Researcher: The target is an archaeal DUF2283 domain-containing protein: MPNFNFSYDKENDDLFLFKPKASSKGSIELGNIILDFNTKKEFVGMQVMDASKFLCDLVKGSASEIRNILNNLTSCKIDTKVRGNLLIIQFLLIANKKEIAPIITMPHIIESSPALAYA

The starting minibinder is: MEFDDEVPPPKLTPRFQRRLKYLKKHLGRKLSSSSIRYRYARLETDDGEIVPARIYFFPDDDQ

Predicted structure:
């Protein structure tokens, strides 16, 4: 799994994950998460808002336990897979002796154009 | 064809300001809030639920 850099803003519970030396060409914002992609449409970064609350719904642990892991991260690995029309995002977030491995499945996009605006 | 006439610019909330700072610092994008463009999209879950999303496009020299 590729290594990502990380930054956790504990005051705002914002988790920022980003590929080293990457550039975002665009983003998809969906609920608590924002995904960044480069010009080749490769995943290069992610922002998770209200991260401890969001992640505790995906893995075993209280929000406070998740916050402790996020505050003490030592490693972050993220891999993505496309299966049919779905983007599957697999994380490994490691804080010393603790780790969590959430999986996020991005829904299929069925309408993304402002075509209605010019029709 | 005028794609951008119907979509207002993003509100400059503290959360969005932190987003812009993150983009500049780590993802190579120097963006002003007034020049950011986005489209609405709909995503369909496996259950058939429609979830709204925003799709942002970043021009290269949009300062």
């Amino acid at each position: 799994m590729p290594n990502f850099n990380f930054s956790y803003d504990k005051e705002n519970d914002d988790l920022f994950l980003f590929k080293p030396k990457a550039s975002s060409k665009g983003s998809i914002e969906l609920g608590n998460i924002i995904l960044d992609f480069n010009t080749k449409k490769e995943f290069v970064g992610m922002q998770v808002m209200d991260a401890s609350k969001f992640l505790c719904d995906l893995v075993k642990g209280s929000a406070s336990e998740i916050r402790n892991i996020l505050n003490n991260l030592t490693s972050c690995k993220i891999d993505t897979k496309v299966r049919g029309n779905l983007l599957i995002i697999q994380f490994l977030l490691i804080a010393n002796k603790k780790e969590i491995a959430p999986i996020i499945t991005m829904p299929h996009i069925i309408e993304s154009s402002p075509a209605l605006a010019y029709a | 064809m005028e794609f951008d006439d119907e979509v207002p610019p993003p509100k400059l909330t503290p959360r969005f300001q932190r987003r812009l700072k993150y983009l500049k610092k780590h993802l190579g994008r120097k963006l002003s809030s007034s020049s950011i463009r986005y489209r609405y999209a709909r995503l369909e879950t496996d259950d058939g639920e429609i979830v709204p999303a925003r799709i942002y496009f970043f021009p290269d020299d949009d300062q």

Modeller: All structures and outcomes here are computed rather than measured, with each effect resting on a predicted interface score.

Researcher: The first variant changes the binder's second strand: I to Q at position 55 and F to Q at position 58. I55 grazes target S27, I28 and I109, while F58 lies against S24, K25 and G26. What happens?

Modeller: It is far inferior by the score, and no reliable pose emerges. Losing two hydrophobic side chains may unsettle the strand, but their effects can't be separated.

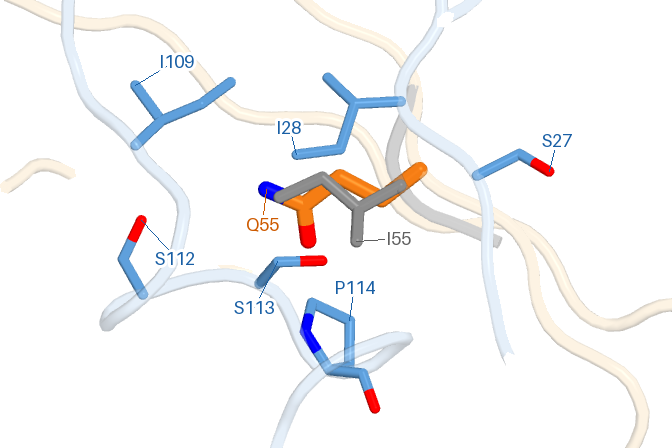
I to Q at position 55 near target S27, I28 and I109, with the old side chain gray, the new orange and target residues blue. In every panel, a dashed line is a polar contact in that particular model; the text counts only contacts that most of the models share.

Researcher: What about R to Y at position 29 with F to Y at position 58? Binder R29 touches target S24 and hydrogen-bonds to its backbone.

Modeller: The pair is expected to enhance affinity and becomes the current lead. Y29 makes no lasting contact. Y58 keeps the ring's packing and the backbone bond with target K25, and adds a hydrogen bond to S27. Its hydroxyl plausibly helps, though neither mutation is tested alone.

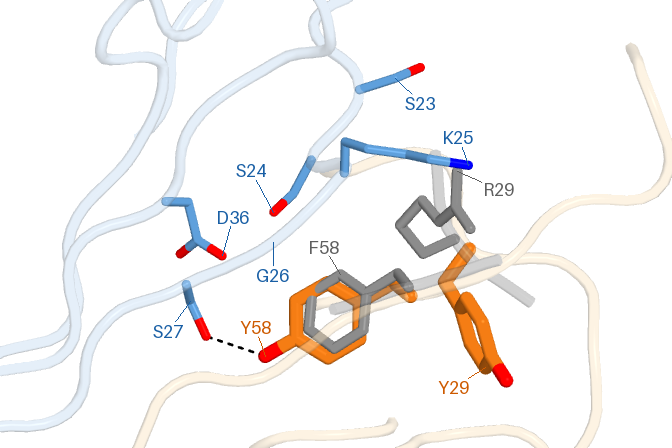
F to Y at position 58 and R to Y at position 29, with target S24 through S27.

Researcher: Next come H to N at position 26 and Y to R at position 56. H26, in the helix, rests on target F18. Y56 packs against and hydrogen-bonds to target E29.

Modeller: Predicted affinity falls sharply. N26 still meets F18, and R56 forms a salt bridge with E29. Charge pairing may be a poor substitute for the ring's packing.

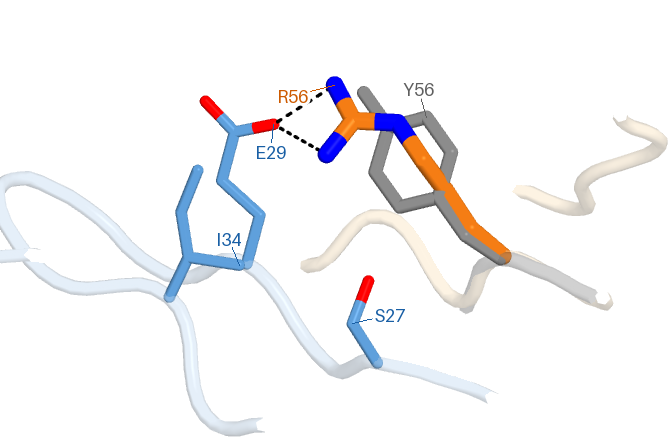
Y to R at position 56, with target S27, E29 and I34.

Researcher: And H to D at position 26, beside target F18, with Y to W at position 38, a first-strand residue without steady target contact?

Modeller: By the score, that is far inferior. Neither new residue holds onto the target. A carboxylate probably suits the face of F18 badly, although the tryptophan could also disturb the binder's fold.

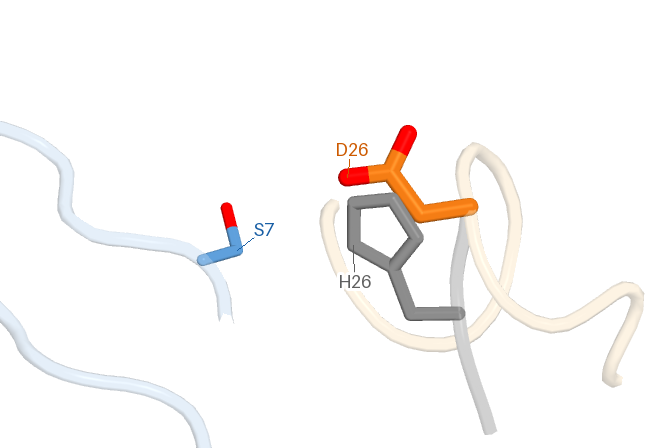
H to D at position 26 with target S7, the old binder overlaid on the new pose.

Researcher: Suppose we take I to V at position 55 and Y to A at position 58? I55 brushes target S27 and I109, and Y58 covers S24 through S27.

Modeller: This is expected to reduce affinity greatly, and the binder can't be placed with confidence. Both side chains shrink, which may leave too little packing to support the strand.

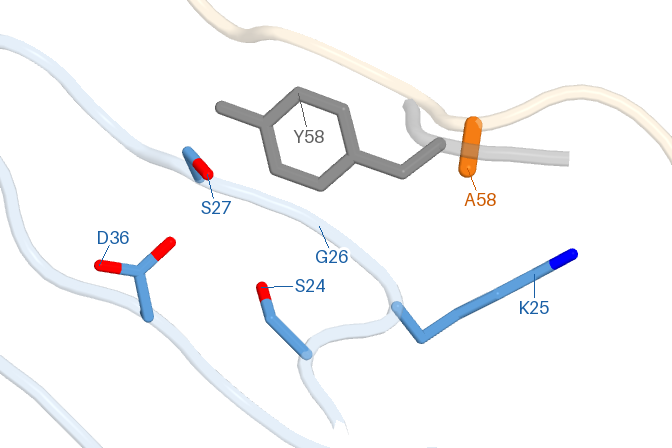
Y to A at position 58, with target S24 through S27 and D36.

Researcher: How about E to V at position 44 and D to Y at position 60? E44 skims target P107, and D60, in a loop, forms a salt bridge with target K25.

Modeller: The score is essentially unchanged, so the current lead stays. V44 lightly touches target N85 and P107, while Y60 leans on K25. Packing along the lysine may offset the lost charge pair.

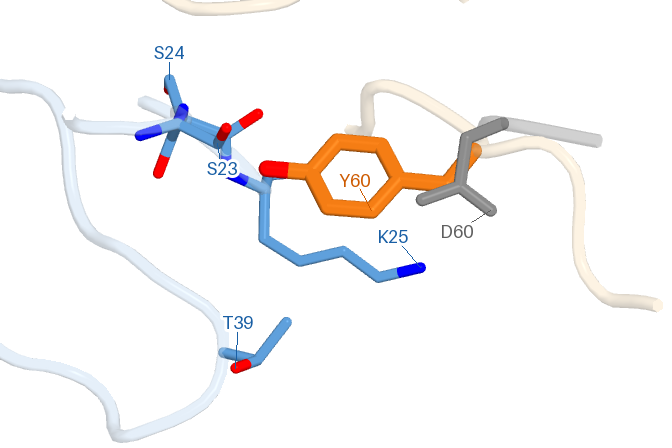
D to Y at position 60, with target S23, S24 and K25.

Researcher: Now T to Y at position 45 and D to P at position 46. T45, on the first strand, just reaches target P107, and loop residue D46 sits against target L86.

Modeller: This variant is superior by the score, and both mutations join the current lead. Y45 spreads over target L86, M106 and P107 and hydrogen-bonds to the T105 backbone. P46 stays on L86. The ring probably fills a hydrophobic patch, and proline may suit leucine better than a charge does; either could contribute.

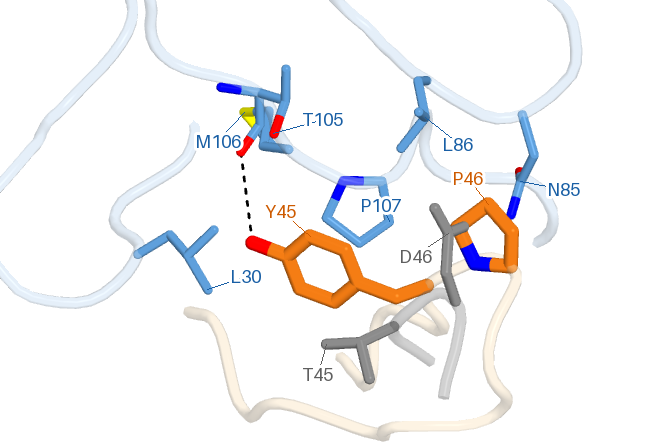
T to Y at position 45 and D to P at position 46, with target L86, T105, M106 and P107.

Researcher: What follows from H to M at position 26 and F to Y at position 57? H26 contacts target F18, while F57 grazes K25, G26 and A115.

Modeller: They are expected to reduce affinity. M26 retains F18, and Y57 still brushes K25 and G26. Such similar contacts don't explain the decline.

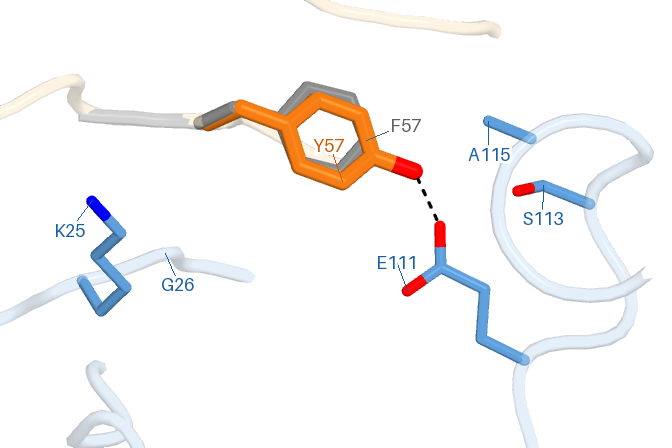
F to Y at position 57, with target K25, G26 and A115.

Researcher: And at those same sites, H to M at position 26 with F to H at position 57?

Modeller: That is far inferior to the current lead by the score. M26 again meets target F18, and H57 only skims K25. Since both variants share M26, histidine accounts for the further drop relative to tyrosine. A large, nonpolar ring here may support the binder's own structure.

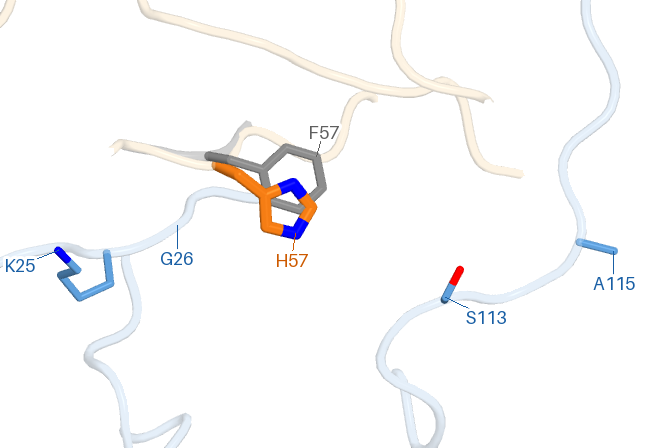
F to H at position 57, with target K25, G26 and A115.

Researcher: Consider R to V at position 15 and Y to E at position 58. Helix residue R15 pairs with target E29 and touches M49, and Y58 lies along target S24 through S27.

Modeller: A large reduction in affinity is predicted. V15 hardly reaches M49. E58 forms a salt bridge with target K25, but the ring's packing disappears and binder D60 loses its own bridge to K25. The new charge pair seems unable to repay those losses.

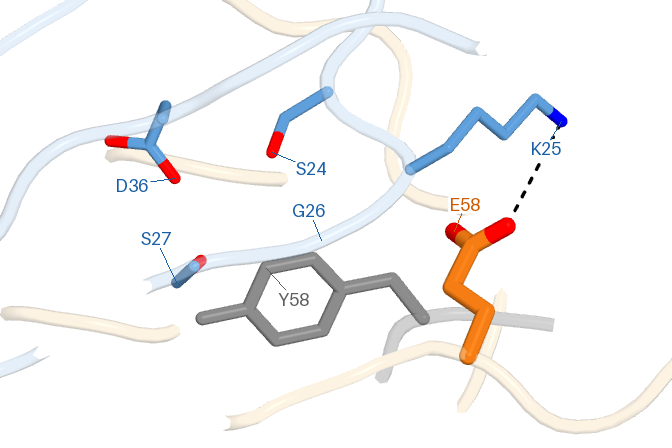
Y to E at position 58, with target S24 through S27.

Researcher: What of Y to D at position 22 and I to E at position 55? Y22 packs against target F16 and F18 and bonds to the L17 backbone. I55 now rests on target I109 and L116.

Modeller: The result is far inferior by the score, with no dependable pose. Both mutations put negative charges where hydrophobic groups met, which is probably costly.

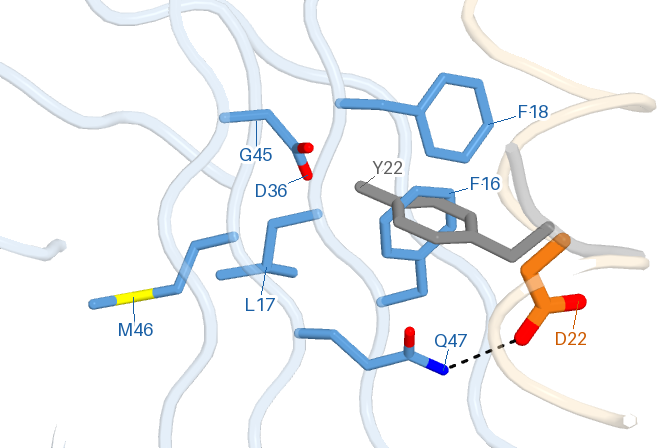
Y to D at position 22, with target F16, L17 and F18.

Researcher: Then L to K at position 27 and A to F at position 53? Loop residue L27 contacts target A22, S24 and D36, with a backbone bond to S24. A53 grazes target I28, E29 and L30.

Modeller: Expected affinity is greatly reduced. F53 packs against target I28, L30 and I109, but K27 disengages, the pose shifts, and binder Y22 leaves target F18. The lost leucine anchor or the added bulk could be responsible.

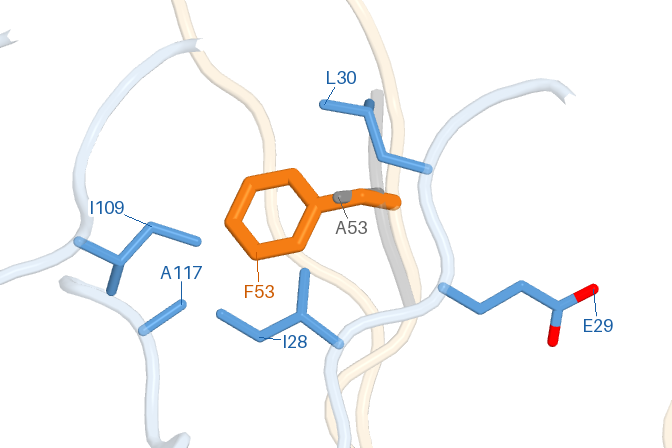
A to F at position 53, with target I28, L30 and I109.

Researcher: Take L to I at position 20 and Y to F at position 45. L20 has no stable target contact, while Y45 covers target L86, M106 and P107 and bonds to T105.

Modeller: It is about level by the score, and neither mutation is kept. I20 stays out of contact, and F45 packs against target L30 and P107. This suggests the ring matters more than its hydrogen bond.

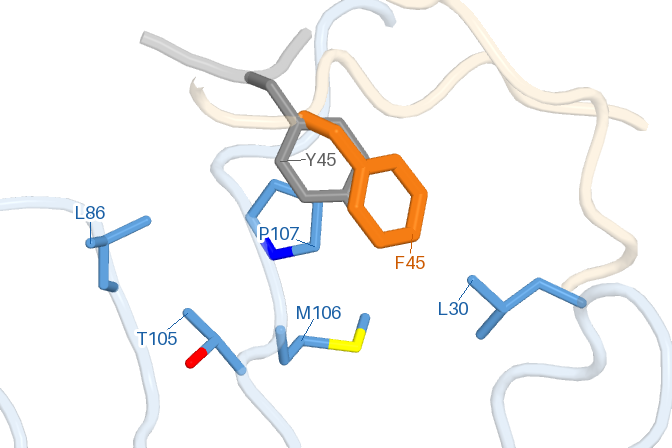
Y to F at position 45, with target L30, T105 and P107.

Researcher: How do R to G at position 19 and Y to H at position 56 fare? R19 forms a salt bridge with target D36, bonds to S27 and Q47, and touches I34. Y56 holds target E29 and pairs with the S27 backbone.

Modeller: They are far inferior by the score, leaving the pose uncertain. Glycine removes a well-connected side chain and may loosen the helix, while histidine offers a smaller ring.

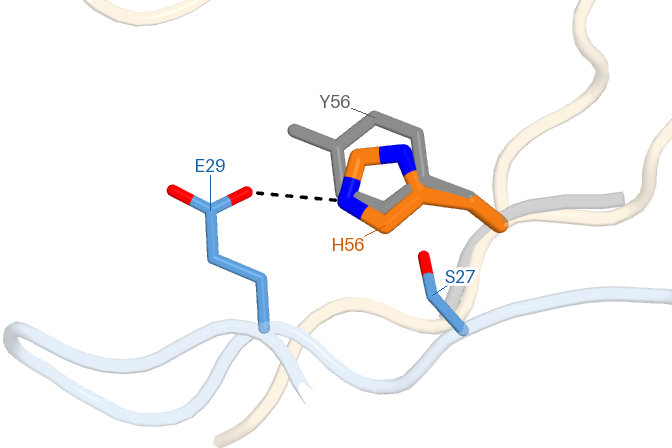
Y to H at position 56, with target S27 and E29.

Researcher: What about R to N at position 19, in that same polar network, with F to V at position 57, which brushes target K25, G26 and A115?

Modeller: That is expected to reduce affinity. N19 keeps only target Q47, and V57 grazes K25 and G26. Asparagine likely lacks the reach and charge to engage target D36, though the ring lost at 57 may also matter.

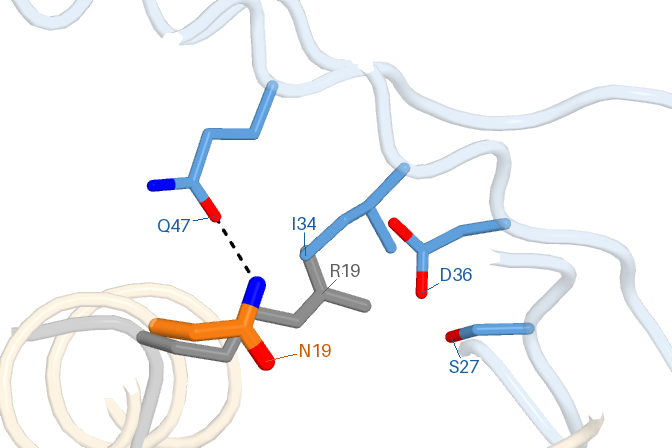
R to N at position 19, with target S27, I34, D36 and Q47.

Researcher: And M to V at position 1 with H to N at position 26? M1 has no steady partner on the target, and H26 rests on target F18.

Modeller: Predicted affinity is about the same, so the current lead stands. V1 stays free and N26 keeps F18. This tolerance suggests that Y to R at position 56 drove the earlier drop, although the background differed.

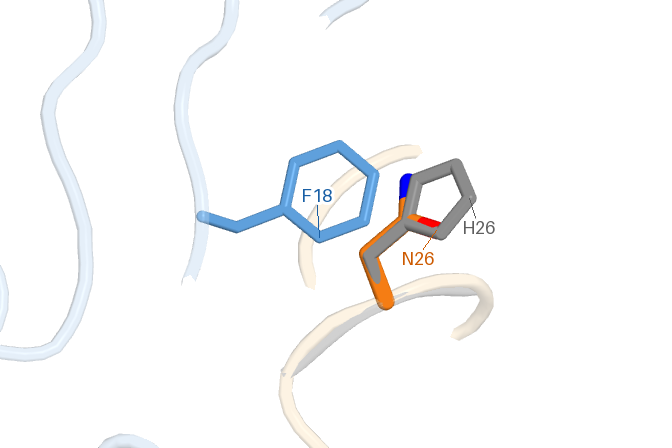
H to N at position 26, with target F18.

Researcher: Which design comes out best overall?

Modeller: It carries Y29, Y45, P46 and Y58, has a confidently predicted interface, and is far superior to the start by the score: MEFDDEVPPPKLTPRFQRRLKYLKKHLGYKLSSSSIRYRYARLEYPDGEIVPARIYFYPDDDQ

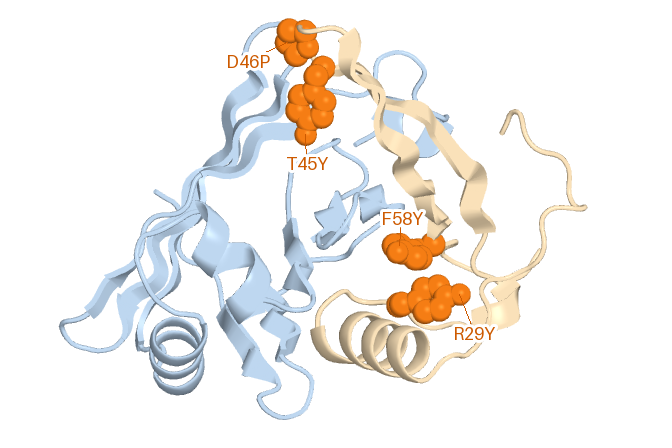
The final complex, with the target pale blue, the binder pale orange and side chains that differ from the start as orange spheres.

Researcher: So what does this target want from a binder?

Modeller: The predictions favor a strand whose backbone pairs with target K25, S27 and E29, carrying tyrosines at binder positions 56 and 58, hydrophobic I55 toward target I109 and L116, and phenylalanine at 57. They also favor an aromatic ring at binder position 45, followed by proline, near target P107 and L86.

In and just past the binder's helix, they favor arginines at 15 and 19 facing target E29 and D36, tyrosine at 22 against target F16 and F18, and leucine at 27 beside target S24. Histidine or asparagine serves at 26.

Because the mutations come in pairs, most single-position preferences are inferences. Still, the predictions argue against shrinking the second strand's rings or placing charges at binder positions 22, 26, 27, 55, 56 and 58, even where a new salt bridge forms.